Engineer: How does an antibody grip a largely helical surface crowded with acidic side chains, with small nonpolar patches between them? The target is a putative pterin-4-alpha-carbinolamine dehydratase.

Target sequence: MSIEPLTDEERADALDALPDWDYDDGRDAISRSFTFPDFSAAFAFMTRVALYAEKHDHHPEWSNVWNRVDILLTTHDAGGLSHRDVAMAEAIEALAE

Starting antibody Fv: VH: QVELVQSGAEVKKPGESLKISCKGSGYTFLFAAIGWVRQAPGKGLEWMGIILHYIGYRRYSPSFQGQVTISADKSISTAYLQWSSLKASDTAMYYCARGLVVTRRSDKAYWGQGTLVTVSS VL: DIALTQPASVSGSPGQSITISCTGTSSDVGGYKSVSWYQQHPGKAPKLMIYEDSKRPSGVSNRFSGSKSGNTASLTISGLQAEDEADYYCSSYAKSTRQIVFGGGTKLTVL

Folding the sequences together gives this model.
Amino acid sequence: MSIEPLTDEERADALDALPDWDYDDGRDAISRSFTFPDFSAAFAFMTRVALYAEKHDHHPEWSNVWNRVDILLTTHDAGGLSHRDVAMAEAIEALAE
Amino acid sequence: QVELVQSGAEVKKPGESLKISCKGSGYTFLFAAIGWVRQAPGKGLEWMGIILHYIGYRRYSPSFQGQVTISADKSISTAYLQWSSLKASDTAMYYCARGLVVTRRSDKAYWGQGTLVTVSS
Amino acid sequence: DIALTQPASVSGSPGQSITISCTGTSSDVGGYKSVSWYQQHPGKAPKLMIYEDSKRPSGVSNRFSGSKSGNTASLTISGLQAEDEADYYCSSYAKSTRQIVFGGGTKLTVL
Repeated sequence: MSIEPLTDEERADALDALPDWDYDDGRDAISRSFTFPDFSAAFAFMTRVALYAEKHDHHPEWSNVWNRVDILLTTHDAGGLSHRDVAMAEAIEALAE
Repeated sequence: QVELVQSGAEVKKPGESLKISCKGSGYTFLFAAIGWVRQAPGKGLEWMGIILHYIGYRRYSPSFQGQVTISADKSISTAYLQWSSLKASDTAMYYCARGLVVTRRSDKAYWGQGTLVTVSS
Repeated sequence: DIALTQPASVSGSPGQSITISCTGTSSDVGGYKSVSWYQQHPGKAPKLMIYEDSKRPSGVSNRFSGSKSGNTASLTISGLQAEDEADYYCSSYAKSTRQIVFGGGTKLTVL
């Protein structure tokens, strides 16, 4: 089943709802960096995100250096940002609290 | 076109519960967050919080955290603002809005017509 | 918590230009393309006049312009008309607290 990229209107609305996420026009992707007290907290956060990713079959591009986690979301099958990325970004917001 | 229609005015007594509504139409509800704004009589606008609709993620102003509940039923494109126990100081006009804050881009901010809540003995 | 600072009132004569200031911090007003301006007539919902510091929505007169320098945003209304008499609010996203904040509002009187 193919996934459609967001329309311009849908993308504008999604970006308004996610002000802490940066938009990369060249990738049609959103990104955010997270900082934690230490590596243990960063890794725990990544583990929770990984469980979401496995359950929903949607996976981030990400990296971790010590207490920092950098996350980029886009949908390769859609060729850009899709509703799957928006849903995951909302879930990540909740997990980072 | 895009429209936010709020529930009607309410007259309540202190201690009573209340849930007011904001129904969106003419756009895809899931993608646009709904924010709530309070305006006490003769006073300015105060941001109360927002809800993101995919998982129901909510963020509140510290002044309103624990004082109200924001929720939504995406199956009917409706957001809610709810009090478990009203106070006289809750007397105000309450607006819902989409596109309330634009940090990147939005040329389409829409506000509901407002719901006047009056709390008095 | 934190509110953006606006003058309580400003006044001008028909045809003149006026400017309303909105002062905050680097976390809110000083942030990238973060400032909006709203016009509110008595008894009505606010109307978006400016977004992303300086952009006008479709249907808003070019008599309204927004600008920003450092932590101070400005709304300028040229060619004042009686219908411009209203309350004006600035708004921004405060990144440090992840809040949407409003200024205290400015009452514009056209004399």

Analyst: Every structure here is computed, and every outcome comes from comparing predicted interfaces, not from measurement. Numbering is sequential along each chain. Binder residues are marked heavy-chain or light-chain; unmarked residues are the target's. Each candidate is built on and compared with the template, the best design so far.

Engineer: Is the heavy-chain I55->R/G99->R candidate a stronger binder?

Analyst: Yes, it is predicted to be stronger, and it becomes the template. In CDR-H3, heavy-chain G99 only grazes D16. Arginine there forms salt bridges with E9 and D13, lies against A12 and D16, and adds hydrogen bonds involving the backbone. In CDR-H2, heavy-chain R55 keeps isoleucine's contacts with E90 and A91. The new charge pairing is the likelier cause, though the edits come together.

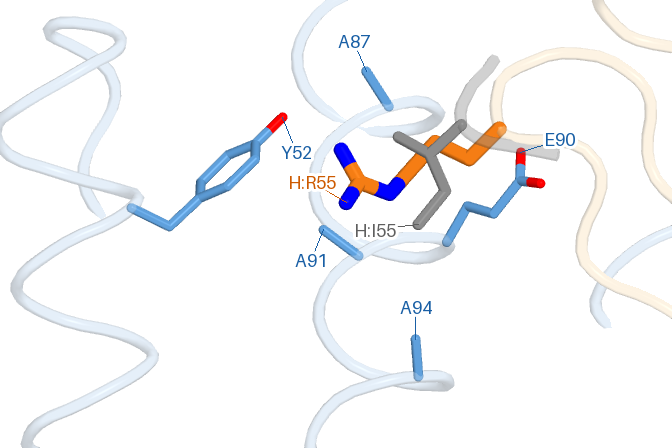
Heavy-chain I55->R near E90 and A91, with the old side chain gray, the new one orange and target residues blue. Each close-up shows one of several predicted models, with close polar atoms joined by dashes; the description keeps to bonds found in a majority of the models.

Engineer: In which direction does heavy-chain F31->M push binding?

Analyst: Nowhere; predicted binding stays put. At this CDR-H1 position, methionine rests against L6, E10, H83 and V86 just as phenylalanine does, so a ring seems unnecessary.

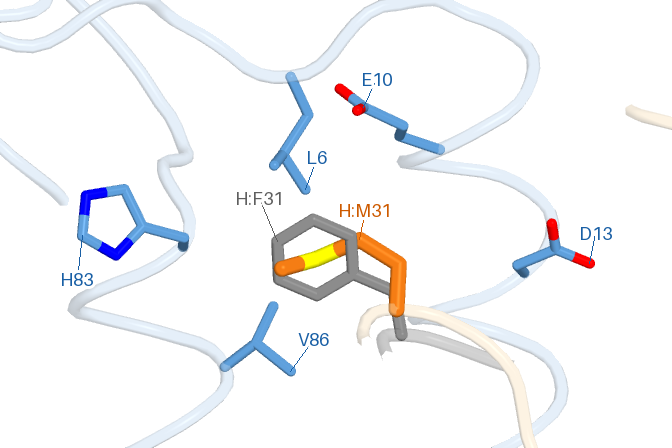
Heavy-chain F31->M beside L6, E10, H83 and V86.

Engineer: Explain whether heavy-chain R99->A gains or loses affinity compared with the template.

Analyst: It loses a great deal of predicted affinity. Alanine keeps the backbone hydrogen bond to D16 but gives up the salt bridges to E9 and D13 and the packing against A12 and D16. That points to the arginine side chain as an anchor on this acidic helix.

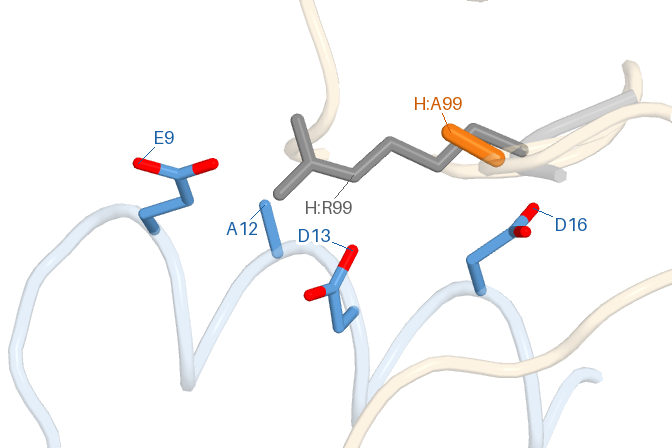
Heavy-chain R99->A with E9, A12, D13 and D16.

Engineer: Is heavy-chain T103->V a gain or a loss for binding?

Analyst: Seemingly neither; the prediction is a wash. Threonine in this CDR-H3 position hardly reaches D16. Valine, with a methyl replacing the hydroxyl, settles against it, but nonpolar contact with an aspartate probably offers little.

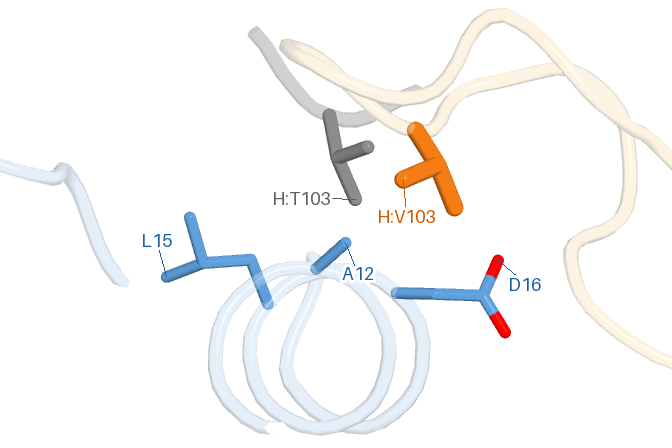
Heavy-chain T103->V near A12, L15 and D16.

Engineer: True or false: heavy-chain Y57->F/light-chain Y93->R weakens binding.

Analyst: True, it is predicted to become far weaker. Heavy-chain Y57, in CDR-H2, lies along E90, A94 and E97 and hydrogen-bonds to E97; phenylalanine, lacking the hydroxyl, holds no lasting contact. Light-chain Y93, in CDR-L3, covers P19 and D20 and hydrogen-bonds to D20; arginine keeps P19 but trades D20 for a salt bridge with D16. Either edit, or both, could be responsible.

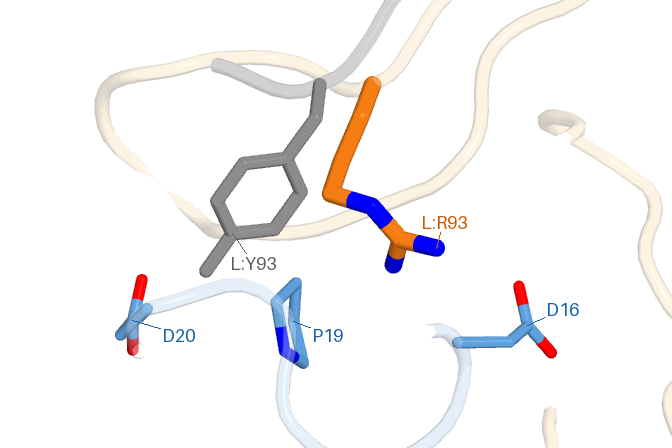
Light-chain Y93->R with D16, P19 and D20.

Engineer: Comment on whether light-chain Y93->S favours or disfavours binding.

Analyst: It strongly disfavours binding in the prediction. No reliable bound arrangement emerges, so serine's contacts cannot be described. Presumably its hydroxyl sits on too short a side chain to replace tyrosine across P19 and D20.

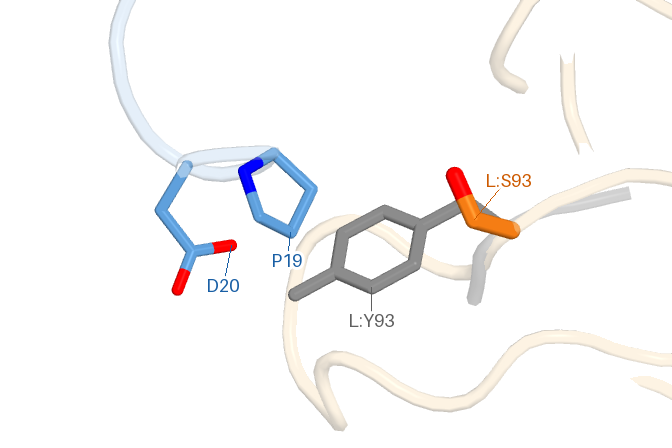
Light-chain Y93->S beside P19 and D20.

Engineer: Is the heavy-chain Y54->H candidate a stronger binder?

Analyst: No, it is expected to bind about as well. This CDR-H2 tyrosine touches A87 and hydrogen-bonds to E90 through its backbone. Histidine loses A87 but still hydrogen-bonds to E90, while CDR-H1 contacts rearrange. The changes may offset each other.

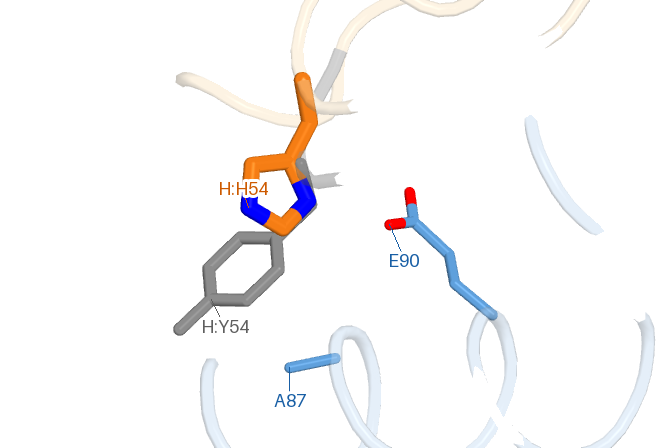
Heavy-chain Y54->H near A87 and E90.

Engineer: In which direction does heavy-chain R104->W push binding?

Analyst: Nowhere; computed binding holds level. The template's arginine, in CDR-H3, has no stable partner, whereas tryptophan lies against R11, A12, L15 and Y23. However, heavy-chain R105 loses its salt bridge to D25 and heavy-chain R99 leaves A12, which may cancel the benefit.

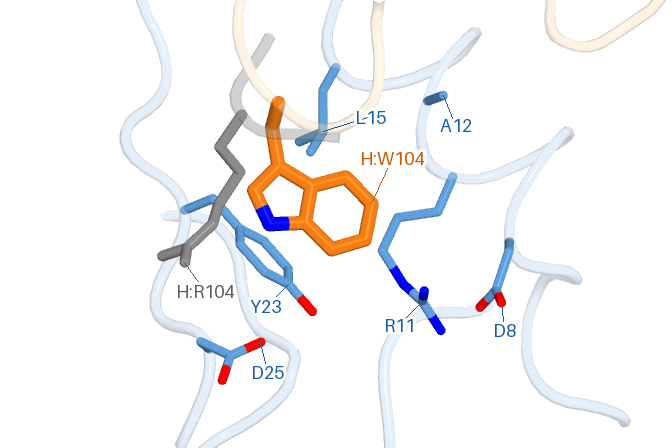
Heavy-chain R104->W with R11, A12, L15, Y23 and D25.

Engineer: Explain whether heavy-chain R55->N gains or loses affinity.

Analyst: Predicted affinity falls sharply. Arginine lies across E90 and A91, while asparagine hydrogen-bonds to E90 without that packing. The position probably needs a stretch of hydrocarbon, which arginine's stem supplies and a short amide cannot.

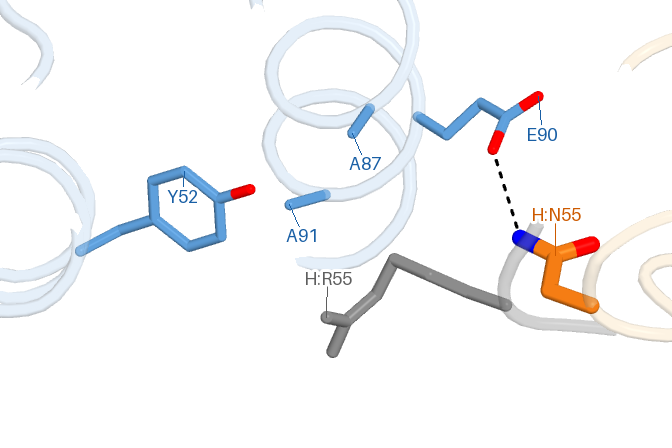
Heavy-chain R55->N near Y52, A87, E90 and A91.

Engineer: Is heavy-chain R99->F a gain or a loss?

Analyst: Seemingly a large loss of modelled binding. Phenylalanine merely brushes D16, and the salt bridges to E9 and D13 disappear. Since neither alanine nor a bulky ring substitutes, positive charge with long reach appears to matter.

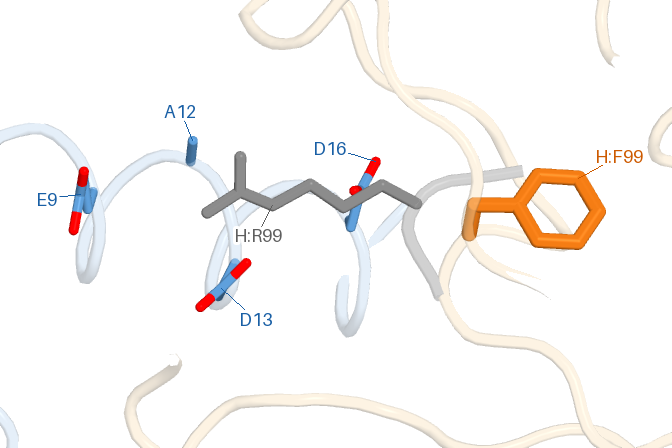
Heavy-chain R99->F beside E9, A12, D13 and D16.

Engineer: True or false: light-chain Y93->H weakens binding.

Analyst: True, predicted binding becomes much weaker. Histidine still touches P19 and hydrogen-bonds to D20, losing only tyrosine's packing against D20. The larger ring may fit better, but the contacts do not fully explain so steep a drop.

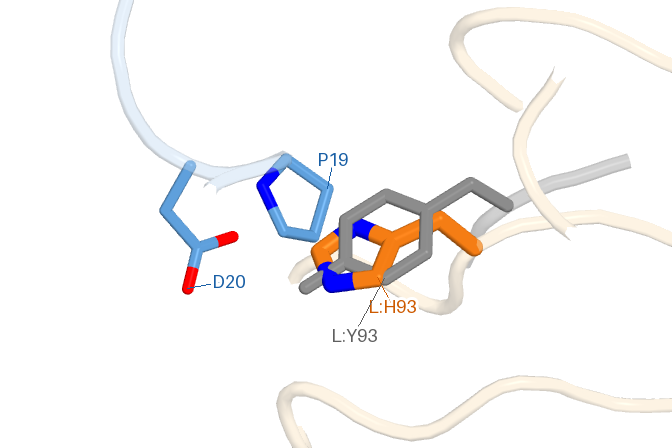
Light-chain Y93->H with P19 and D20.

Engineer: Comment on whether heavy-chain L100->N favours or disfavours binding.

Analyst: It heavily disfavours computed binding. This CDR-H3 leucine scarcely meets D16, and asparagine gains a backbone hydrogen bond to it, so the local contacts do not explain the result. Heavy-chain R105 loses its salt bridge to D25, which suggests that leucine may help shape the loop.

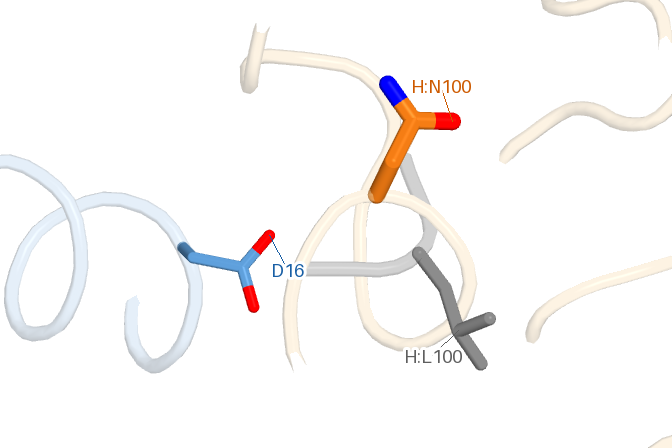
Heavy-chain L100->N next to D16.

Engineer: Is the heavy-chain F31->Y candidate a stronger binder?

Analyst: No, it is predicted to bind about as well. Tyrosine keeps phenylalanine's contacts with L6, E10 and H83, though not V86. The added hydroxyl seems tolerated but finds no hydrogen-bond partner on the target.

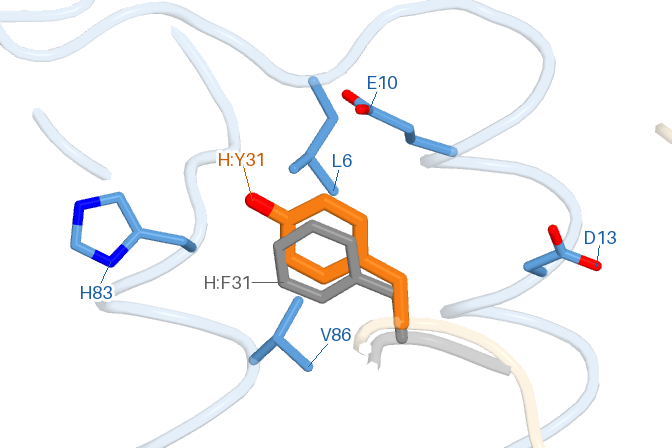
Heavy-chain F31->Y near L6, E10, H83 and V86.

Engineer: In which direction does heavy-chain F31->Q push binding?

Analyst: Downward, in the prediction. Glutamine stays against E10 and H83 and hydrogen-bonds to H83, but lets go of the nonpolar L6 and V86. With methionine and tyrosine both tolerated, the position seems to prefer a large, mostly hydrophobic side chain.

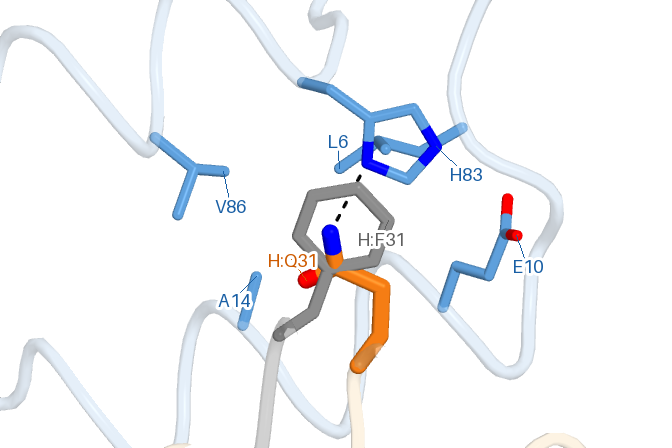
Heavy-chain F31->Q with L6, E10, H83 and V86.

Engineer: Explain whether heavy-chain Y54->F gains or loses affinity.

Analyst: It gains predicted affinity and becomes the template. Phenylalanine keeps the A87 contact and the backbone hydrogen bond to E90, and also nestles against H83 and V86. A wholly nonpolar ring probably suits this patch better than tyrosine or histidine does.

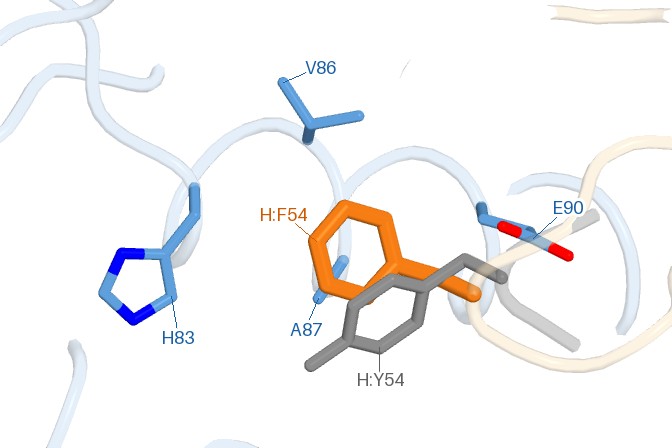
Heavy-chain Y54->F beside H83, V86, A87 and E90.

Engineer: Is heavy-chain R105->F a gain or a loss?

Analyst: Seemingly a gain in modelled binding, and this candidate becomes the template. The CDR-H3 arginine touches Y23 and pairs with D25, but sits near the like charge of R11. Phenylalanine fits against D8, R11, A12, L15 and Y23, while heavy-chain R104 takes over the D25 salt bridge. Broader packing and less repulsion plausibly outweigh the CDR-H1 contacts lost at L6 and E10.

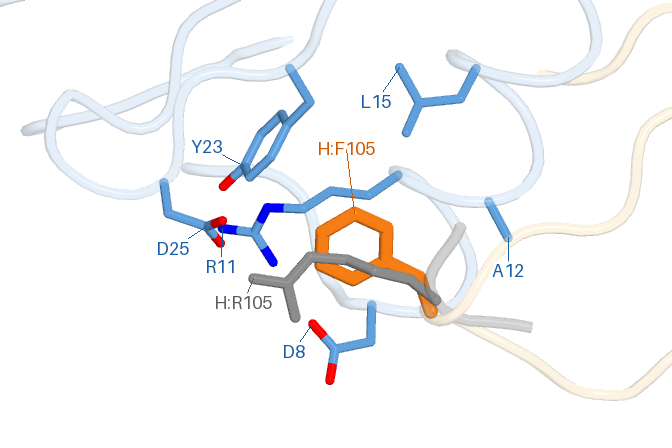
Heavy-chain R105->F among D8, R11, A12, L15, Y23 and D25.

Engineer: True or false: heavy-chain T28->N/R55->I weakens binding.

Analyst: False; predicted binding barely shifts. At heavy-chain position 28, in CDR-H1, neither residue holds on to the target. Heavy-chain I55 loses arginine's contacts with Y52 and A91 but keeps both the packing and the backbone hydrogen bond at E90. That fits a need for hydrocarbon there more than for charge.

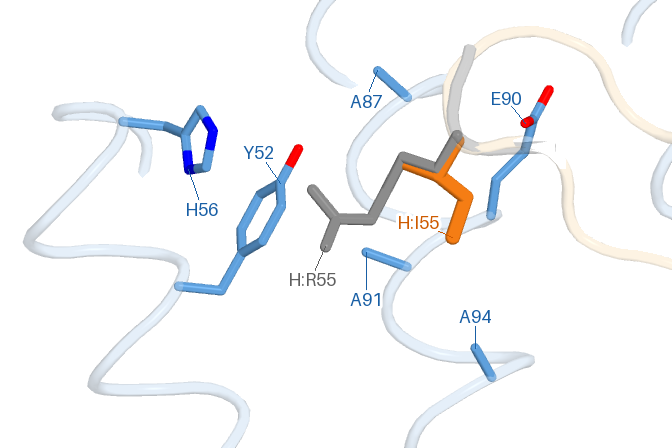
Heavy-chain R55->I near Y52, E90 and A91.

Engineer: Comment on whether heavy-chain L30->I favours or disfavours binding.

Analyst: It is predicted to do neither. Leucine and isoleucine both lack a persistent target contact at this CDR-H1 position, so moving the side chain's branch probably matters little.

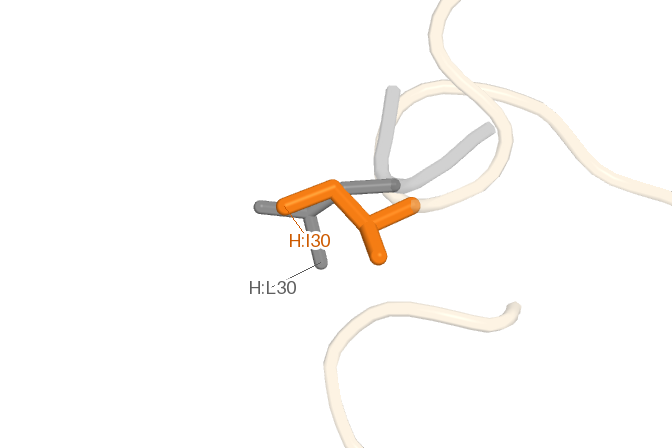
Heavy-chain L30->I, with no target residue close enough to be drawn.

Engineer: Which design is best overall?

Analyst: The one carrying heavy-chain Y54->F/I55->R/G99->R/R105->F. It is predicted to bind far better than the start, and its interface is modelled with confidence.

Its sequence: VH: QVELVQSGAEVKKPGESLKISCKGSGYTFLFAAIGWVRQAPGKGLEWMGIILHFRGYRRYSPSFQGQVTISADKSISTAYLQWSSLKASDTAMYYCARRLVVTRFSDKAYWGQGTLVTVSS VL: DIALTQPASVSGSPGQSITISCTGTSSDVGGYKSVSWYQQHPGKAPKLMIYEDSKRPSGVSNRFSGSKSGNTASLTISGLQAEDEADYYCSSYAKSTRQIVFGGGTKLTVL

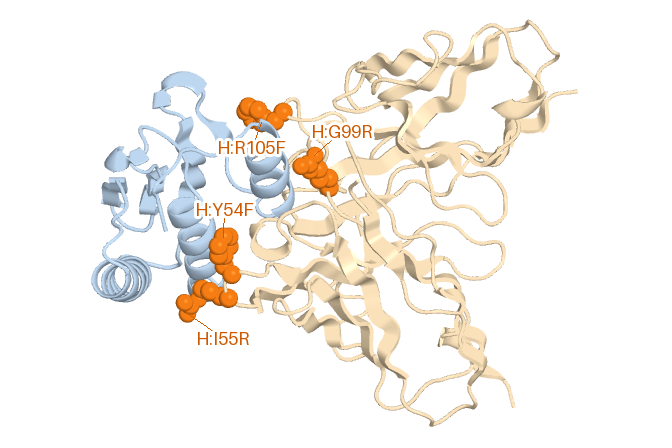
The whole final complex, with the target pale blue, the binder pale orange and side chains that differ from the start as orange spheres.

Engineer: What does this target want from a binder?

Analyst: The predictions favour positive charge placed where it reaches carboxylates, above all heavy-chain R99 against E9 and D13. Heavy-chain R98 and light-chain R98 also form salt bridges, though no candidate tests them. Between the acids, the predictions favour nonpolar rings: heavy-chain F54 against H83, V86 and A87, and heavy-chain F105 against A12, L15 and Y23.

They also favour keeping light-chain Y93 over P19 and D20, hydrocarbon against E90 at heavy-chain position 55, a large hydrophobic residue at heavy-chain position 31, and heavy-chain L100. Heavy-chain Y57 looks worth keeping for its hydrogen bond to E97, although no edit isolates it.

They argue against removing the charge at heavy-chain position 99, shrinking light-chain Y93, and putting polar amides at heavy-chain positions 31, 55 or 100. Even on so acidic a surface, positive charge beside R11 seems best avoided, and a new hydrogen bond does not reliably repay lost packing.